Designing a nanobody against the ribonuclease P protein

A leucine on a helix near the target's C-terminus sits amid the site studied here, with charged side chains and a short tail nearby. The target is the protein component of bacterial ribonuclease P, and the binder is a 113-residue nanobody. All structures here are models, so every effect on binding is a prediction and none is a measurement.

Target sequence: MAPHNFPKAERIRERQEFTEIFNHARKTHSSHLILFRRSNSRQSARVGITASRKVGIAVVRNRIKRLIREYYRHHKADFISGFDYSLVVKKSFSRLSRSAAEDELKAILAKSLRSKSSIVA

Starting nanobody: QVQLQESGGGLVQAGGSLRLSCAASGNIPVLPPAGWYRQAPGKEREFVAAILSGGITTYADSVKGRFTISRDNAKNTVYLQMNSLKPEDTAVYYCASFANGYWGQGTQVTVSS

Predicted starting complex, target first:
Amino acid sequence: MAPHNFPKAERIRERQEFTEIFNHARKTHSSHLILFRRSNSRQSARVGITASRKVGIAVVRNRIKRLIREYYRHHKADFISGFDYSLVVKKSFSRLSRSAAEDELKAILAKSLRSKSSIVA
Amino acid sequence: QVQLQESGGGLVQAGGSLRLSCAASGNIPVLPPAGWYRQAPGKEREFVAAILSGGITTYADSVKGRFTISRDNAKNTVYLQMNSLKPEDTAVYYCASFANGYWGQGTQVTVSS
């Protein structure tokens, strides 16, 4: 058992799922990210990452995805069970140091709690 | 099932202070992410403050600078320190655990002019 894993069940993988979240989820904006969050019917959170070609070449985009996945593995408690999280990366995120990128992720997750719909009740 | 219980509410004059506490039944810790919401008569429940597991906090604009959310590691209790209270802060205040979707029953805060 590894509290720092990222199994397939915790990933948003299907294009249709990304599209549904994009069109219907609650949006939260920060300087470098957009977070789409919606309730799901599962026992866990799920995370998806979108880094378009505007963000950079494949090497840059893959580095960003790895950073965000590593962040998730070590901060699972802040991703609320029963919600899907789709993170859309802005180009400016690619210029952040590792610590600044982690601070941005912490900040957008905290900001997402400001809405009443942040609690499944 | 876990139940959250708020305490510390009451009647206070404008400009005064109150500290709300949130604890879970059975001495179970109230773990981050956790927060506070409030509901005034005739209004929708609104966000007040939240704290994440890493200690990051966020506040509604209307309370920023006056209210402080915190967690006591020894007691595993979440607090809301409310300073410089105004009549518009009058509401029932609810503690929430975001992880499991639990709400407390609420505690009344009344701020008189």
């Amino acid at each position: 058992m590894a509290p720092h894993n990222f199994p397939k069940a915790e990933r948003i993988r299907e294009r249709q799922e990304f599209t549904e979240i994009f069109n219907h989820a609650r949006k939260t904006h920060s300087s470098h990210l957009i977070l789409f969050r919606r309730s799901n019917s599962r026992q866990s959170a799920r995370v998806g990452i979108t880094a378009s070609r505007k963000v950079g070449i494949a090497v840059v985009r893959n580095r960003i995805k790895r950073l965000i996945r590593e962040y998730y593995r070590h901060h699972k408690a802040d991703f609320i069970s029963g919600f899907d999280y789709s993170l859309v990366v802005k180009k400016s995120f690619s210029r952040l140091s590792r610590s600044a990128a982690e601070d941005e992720l912490k900040a957008i997750l905290a900001k997402s709690l400001r809405s009443k719909s942040s609690i499944v009740a | 099932q876990v139940q959250l219980q708020e305490s510390g509410g009451g009647l206070v004059q404008a400009g005064g202070s109150l500290r709300l506490s949130c604890a879970a039944s059975g001495n179970i810790p109230v773990l981050p992410p956790a927060g506070w919401y409030r509901q005034a008569p005739g209004k929708e429940r609104e966000f007040v403050a939240a704290i994440l597991s890493g200690g990051i906090t966020t506040y509604a604009d209307s309370v920023k600078g006056r209210f402080t959310i915190s967690r006591d590691n020894a007691k595993n209790t979440v607090y809301l320190q409310m300073n410089s209270l105004k009549p518009e802060d009058t509401a029932v205040y609810y503690c929430a655990s975001f992880a499991n979707g639990y709400w407390g029953q609420g505690t009344q805060v009344t701020v008189s002019s």

Numbering runs sequentially along each chain and follows no antibody scheme. That leucine is target L113, and in the starting model it touches binder F47, A50, L52 and F98. The nanobody's CDR2 loop lies along the same helix and reaches target D78, while its framework meets target R114, K116 and I119. Every replacement is made in the binder, and each candidate is compared with the parent sequence, meaning the best design so far.

1. Q: Would ordering Y59F be expected to give me a better binder than I have now? A: No, an equivalent one is predicted, so the parent sequence stays. Binder Y59, in CDR2, makes a backbone hydrogen bond to target R114, whereas F59 only grazes that arginine. The replacement keeps the ring and removes the hydroxyl, and the tie suggests that neither the hydroxyl nor that bond matters much here.

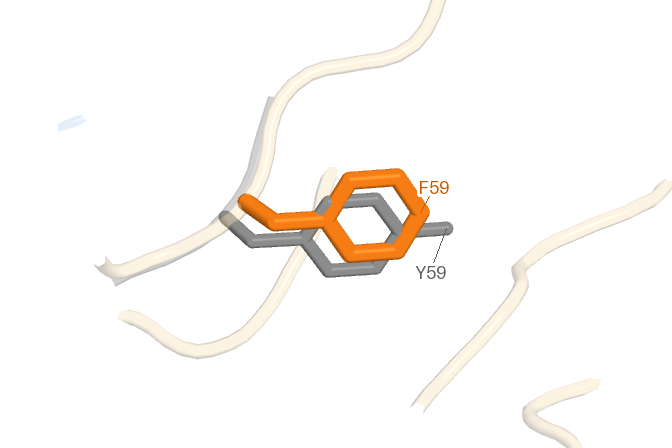
Y59F is shown with no target residue near enough to draw; close-ups use gray for the old side chain, orange for the new and blue for target residues. Throughout, dashed lines are the polar contacts of just the one model drawn; the text goes by what most predictions agree on, which may be fewer bonds.

2. Q: Give me a call on A50W with Y59G: keep, cut, or indifferent? A: Cut; predicted binding worsens. In the parent's CDR2, A50 rests against target L113 and Y59 bonds to target R114. The candidate has no reliable modelled placement, so its contacts are unknown. Tryptophan may crowd a space suited to alanine, or glycine may loosen the backbone, but the two effects cannot be separated.

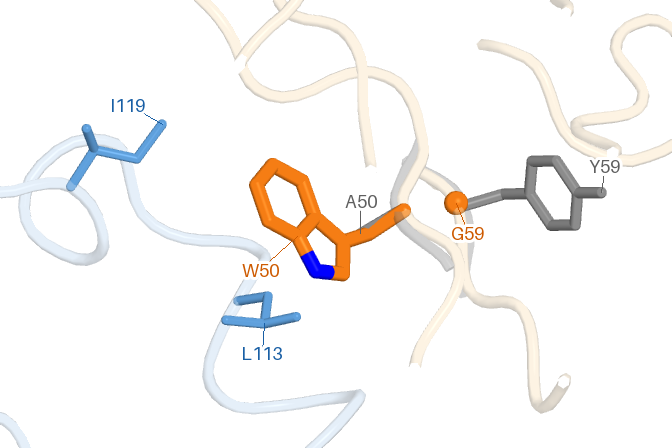
A50W and Y59G are overlaid on the parent's pose, with target L113 and I119.

3. Q: Can the L52N variant out-bind the parent sequence in the models? A: No, it is predicted to fall far short and is dropped. Binder L52, in CDR2, packs against target D78, L109, A110 and L113, a largely nonpolar patch. With asparagine, no convincing complex emerges. The two side chains are similar in size, so the likely problem is putting a polar amide against a surface that offers it few hydrogen bonds.

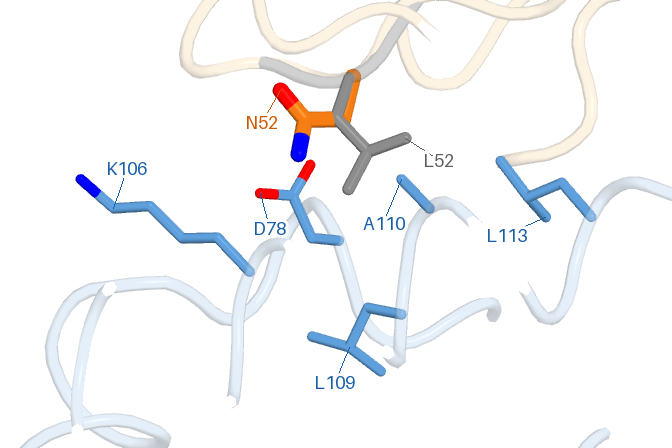
L52N is overlaid on the parent's pose, with target D78, K106, L109, A110 and L113.

4. Q: Assuming the A96Y variant were built, would it beat the parent sequence at binding the target? A: Most likely, yes, by a large predicted margin, and it becomes the parent. Binder A96, at the base of CDR3, hardly reaches target I119. Y96 packs against that isoleucine and hydrogen bonds to the backbone of target V120, although binder Y37 loses its bonds to the backbone of target L113 and S115. The ring probably gives the target's tail a nonpolar surface that alanine is too short to supply.

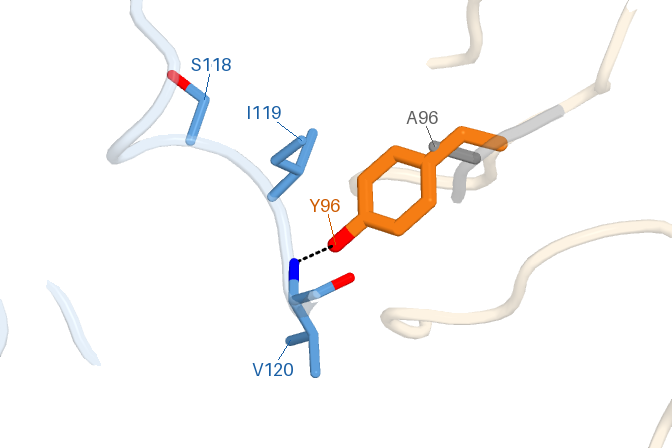
A96Y is shown with target S118, I119 and V120.

5. Q: Is G54V predicted to be harmful or helpful? A: Helpful, apparently, and it joins the parent sequence. Binder G54, in CDR2, has only a glancing contact with target D78. V54 packs against target H75 and K106 and makes a backbone hydrogen bond to D78. Elsewhere, binder S53 gives up a bond to D78 and binder T58 gains contact with target R114. A small branched side chain plausibly fills space that glycine leaves empty.

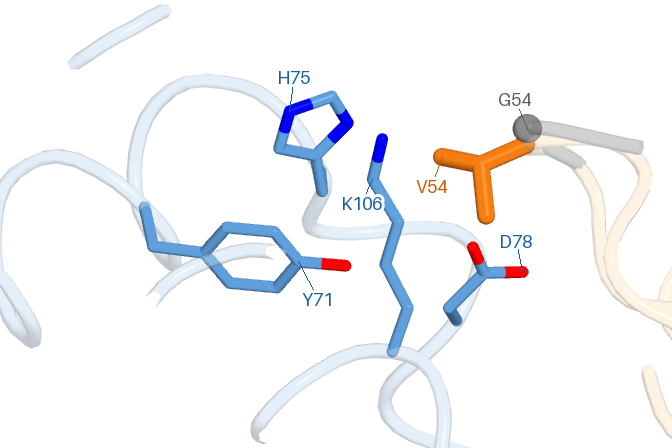
G54V is shown with target Y71, H75, D78 and K106.

6. Q: Suppose V54T and Y96A were present. Would this nanobody become a poorer binder? A: Yes, a much poorer one by prediction, so neither is kept. Binder T54 still packs against target H75 and K106, and its lost backbone bond to target D78 is accompanied by a restored bond from binder S53. A96 gives up both the packing on target I119 and the bond to target V120. Undoing the gain of candidate 4 is the likelier cause, though this pair alone cannot prove it.

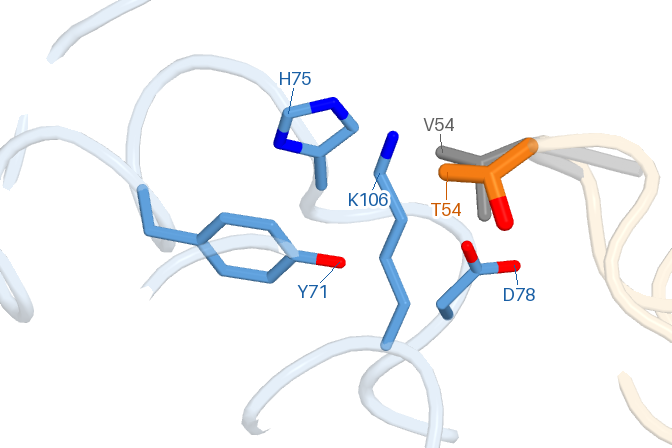
V54T is shown with target Y71, H75, D78 and K106.

7. Q: Would ordering P33F with I56Q be expected to give me a better binder? A: No, a worse one is predicted, and the parent stands. In CDR1, P33 touches target A77, whereas F33 reaches target D78, I80 and L113. In CDR2, Q56 extends the contact of I56 with target K106 to A107 and A110. Meanwhile binder A50 and L52 both lose L113, although binder F47 gains it. The new ring may displace better packing, but neither replacement is tested alone.

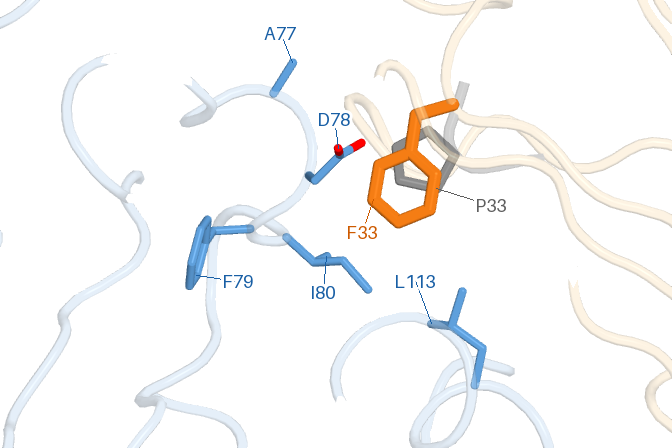
P33F is shown with target A77, D78, F79, I80 and L113.

8. Q: What is the call on V54K with F98T: keep, cut, or indifferent? A: Cut; predicted binding worsens sharply. In the parent, V54 lies against target H75 and K106, and F98 in CDR3 covers target I80, L113 and S118. The candidate cannot be placed with confidence. Lysine would bring positive charge close to K106 and threonine would remove a broad nonpolar surface, so either could contribute.

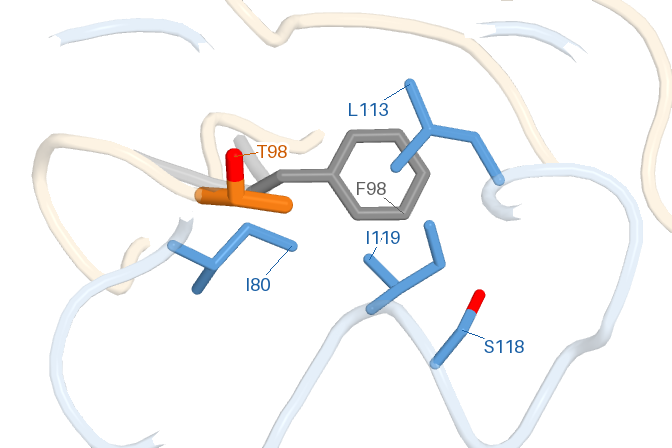
F98T is shown with target I80, L113, S118 and I119.

9. Q: Can the Y96R variant out-bind the parent sequence in the models? A: No, its predicted binding falls short, and tyrosine stays. Binder Y96 engages target I119 and V120, but R96 makes no lasting contact with the target. Binder W103 also loses its hydrogen bond to the V120 backbone. Length alone seems insufficient here, since a flexible, charged side chain is a poor substitute for a flat ring beside isoleucine.

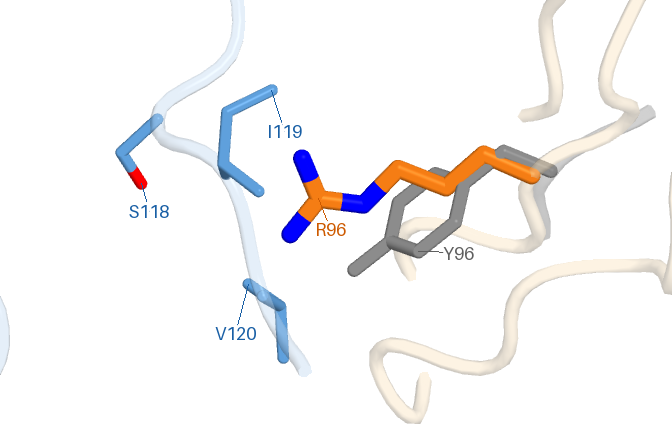
Y96R is shown with target S118, I119 and V120.

10. Q: If the L52D variant were built, would it beat the parent sequence? A: Probably not; it is predicted to fall far short and is discarded. Binder L52 now contacts target D78, K106, L109, A110 and L113, while the aspartate variant finds no dependable pose. A carboxylate might pair with K106, but it would also sit near the acidic D78 and shed water against nonpolar residues. As with asparagine, the lost hydrophobic packing is the likely cost.

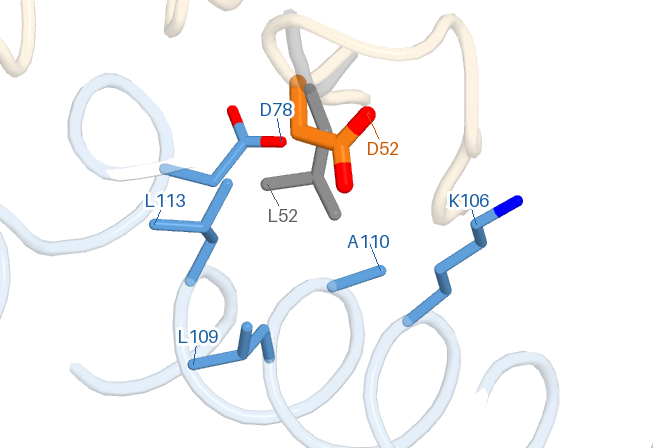
L52D is overlaid on the parent's pose, with target D78, K106, L109, A110 and L113.

11. Q: Is F98Y predicted to be harmful or helpful? A: Neither, apparently, so the parent is unchanged. Binder Y98 keeps the phenylalanine's packing against target I80, L113 and S118 and adds a hydrogen bond to the L113 backbone. Binder P33 loses touch with target A77. The shared ring seems to do the work, and an extra hydrogen bond need not pay when it replaces bonds to water.

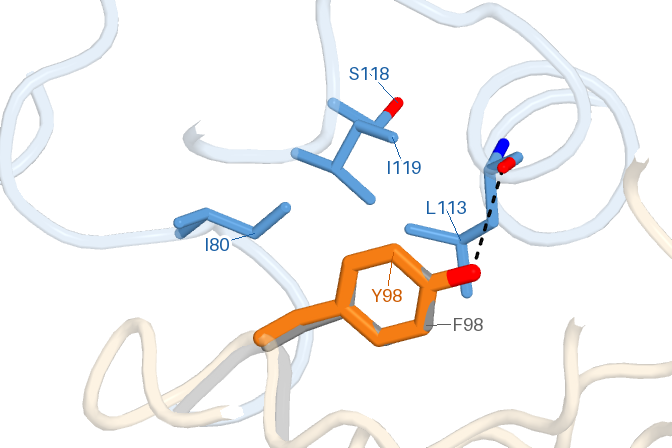
F98Y is shown with target I80, L113, S118 and I119.

12. Q: Suppose I56W and F98Y were present. Would this nanobody become a poorer binder? A: No, a better one is predicted, and both enter the parent sequence. Binder I56 touches only target K106, whereas W56 spreads across target D103, K106 and A107. Y98 adds target I119 to the contacts of F98. At target R114, a backbone bond from binder Y59 appears and the salt bridge from binder D61 disappears. Since F98Y alone is a tie, the broad tryptophan ring on the helix probably supplies the gain, though the two may cooperate.

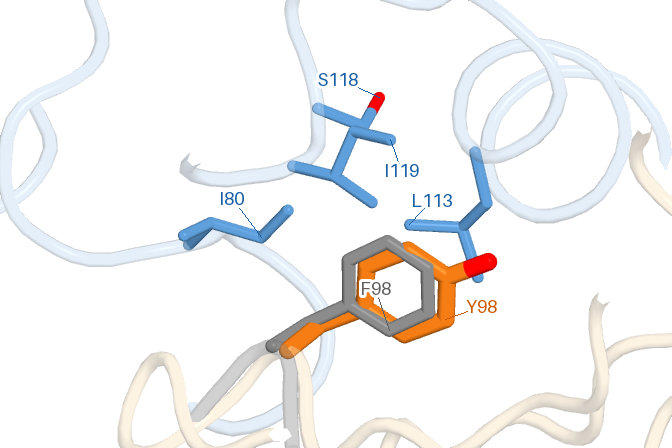
F98Y is shown with target I80, L113, S118 and I119.

13. Q: Would ordering P33N with A50S be expected to give me a better binder? A: No, a far worse one is predicted, and both are set aside. Binder P33 and A50 make small nonpolar contacts with target A77 and L113, respectively. With both made polar, the model settles on no trustworthy arrangement. Losing proline's rigidity or putting a hydroxyl beside L113 could be responsible, and the pair does not tell us which.

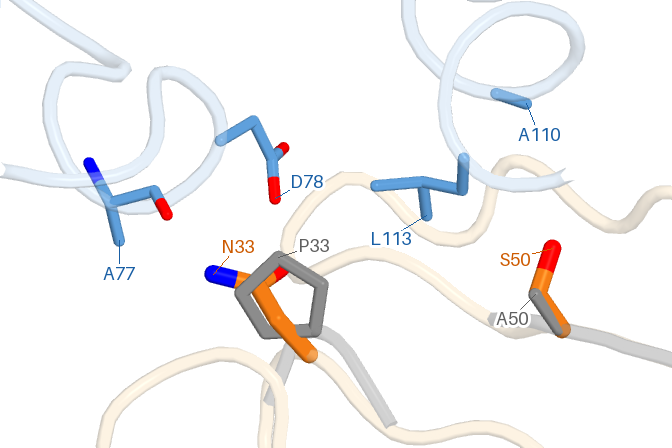
P33N and A50S are overlaid on the parent's pose, with target A77, D78, A110 and L113.

14. Q: Give me a call on Y96F: keep, cut, or indifferent? A: Indifferent; predicted binding is flat, and the parent retains tyrosine. Binder F96 still packs against target I119, but the hydrogen bonds from binder positions 96 and 103 to the target V120 backbone both vanish. Taken with the alanine and arginine results, this points to ring packing as the main contribution of position 96.

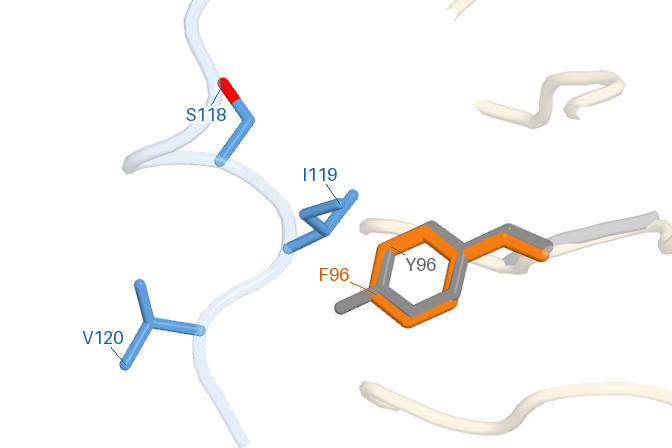
Y96F is shown with target S118, I119 and V120.

15. Q: Can the L52R variant out-bind the parent sequence in the models? A: No, it is predicted to fall well short, and leucine stays. The packing of binder L52 between target D78 and the helix bearing L109 and L113 gives way to an unresolved pose. Arginine could in principle pair with D78, but it is long and would approach target K106. Neutral polar, negative and positive side chains all fare badly here, which suggests a need for nonpolar contact.

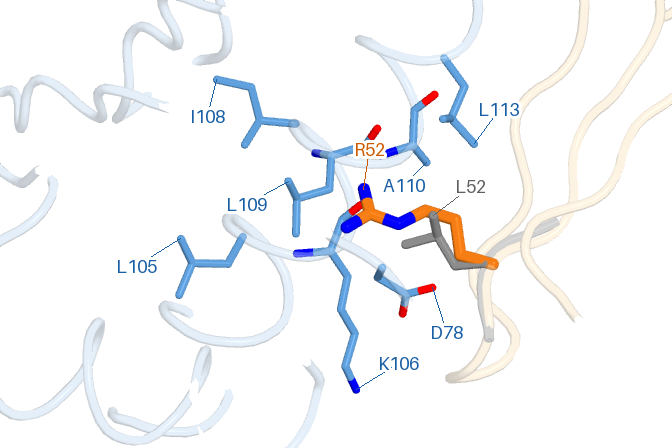
L52R is overlaid on the parent's pose, with target D78, L105, K106, I108, L109, A110 and L113.

16. Q: Assuming the Y98G variant were built, would it beat the parent sequence? A: Probably not; a large drop in binding is predicted, so it is rejected. Binder Y98 covers target I80, L113, S118 and I119, while G98 merely brushes I80. Binder L52 also loses target L113, and Y96 loses its bond to target V120. New hydrogen bonds from binder Y37 and T58 do not compensate. Removing the ring seems to leave a gap and unsettle the packing around it.

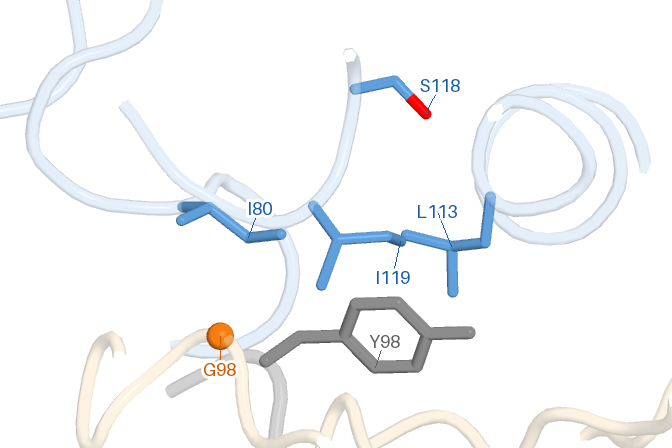
Y98G is shown with target I80, L113, S118 and I119.

17. Q: Is V54T, on its own, predicted to be harmful or helpful? A: Neither, apparently, and valine remains in the parent. Like valine, binder T54 packs against target H75 and K106. Its backbone bond to target D78 goes, while binder S53 gains a bond to that aspartate. The shared branched shape appears to matter more than polarity. Although the parent has since changed, this tie also points to Y96A as the cause of the loss in candidate 6.

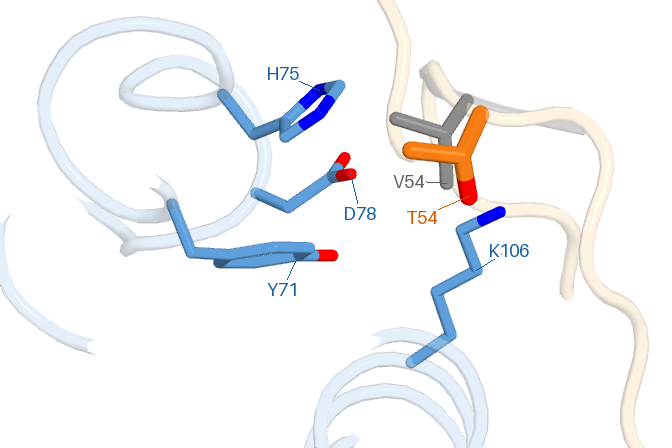
V54T is shown with target Y71, H75, D78 and K106.

18. Q: Suppose Y98S were present. Would this nanobody become a poorer binder? A: Yes, a much poorer one in the prediction, so it is not carried forward. Binder S98 holds on to target I80 but loses the tyrosine's contacts with L113, S118 and I119. As with glycine, binder L52 comes away from L113, and added packing by binder Y37 and F47 does not make up for it. A hydroxyl without the ring appears to offer little.

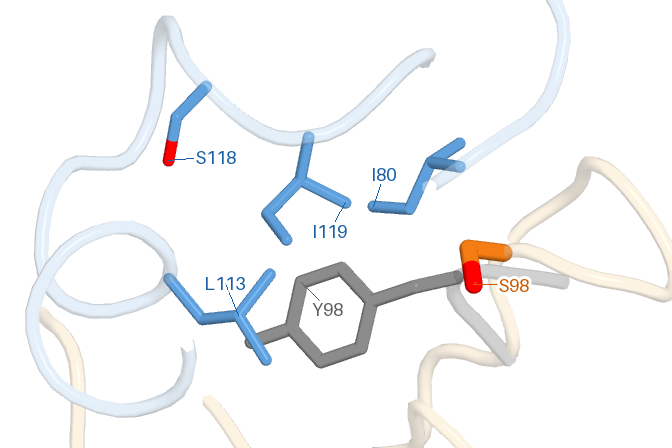
Y98S is shown with target I80, L113, S118 and I119.

19. Q: Would ordering P33R be expected to give me a better binder? A: No, a far worse one is predicted, and proline is retained. Binder P33 sits against target A77, and the arginine variant yields no credible pose. Target D78 offers a nearby opposite charge, but a long polar side chain may fit poorly beside target I80 and L113. Proline may also help shape CDR1; its modest contact alone does not explain so large a loss.

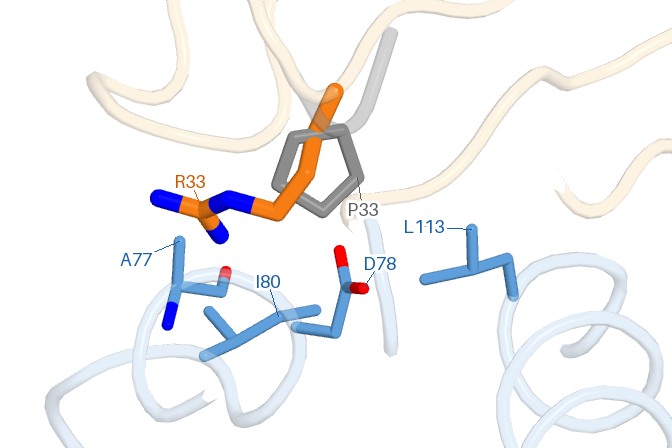
P33R is overlaid on the parent's pose, with target A77, D78, I80 and L113.

The best design overall is candidate 12, which carries G54V, I56W, A96Y and F98Y. It is predicted to bind far better than the starting nanobody, and its interface is modelled with confidence.

Final nanobody: QVQLQESGGGLVQAGGSLRLSCAASGNIPVLPPAGWYRQAPGKEREFVAAILSVGWTTYADSVKGRFTISRDNAKNTVYLQMNSLKPEDTAVYYCYSYANGYWGQGTQVTVSS

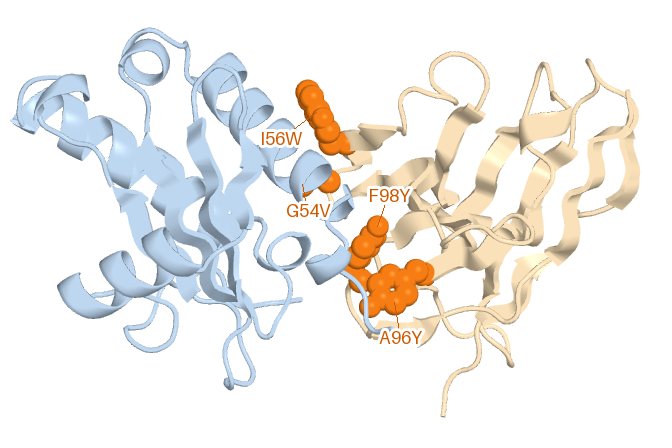
The whole final complex is shown with the target in pale blue, the binder in pale orange and the side chains that differ from the start as orange spheres.

For this target, the predictions favor nonpolar cover over L113 and its neighbors I80, L109, A110 and I119. Binder position 52 does best with leucine among the residues tried. Positions 96 and 98 each want an aromatic ring, with tyrosine and phenylalanine about equal. Toward the edge of the site, the models favor a small branched residue at binder 54, against target H75 and K106, and probably tryptophan at binder 56, along target D103 to A107.

The predictions argue against polar or charged residues at binder 52, small ones at 98, alanine or arginine at 96, and arginine at 33. Keeping binder P33 and A50 is the cautious choice, although A50 is only ever changed in pairs. Individual hydrogen bonds come and go with little predicted effect, so the models favor preserving the hydrophobic packing before adding polar contacts.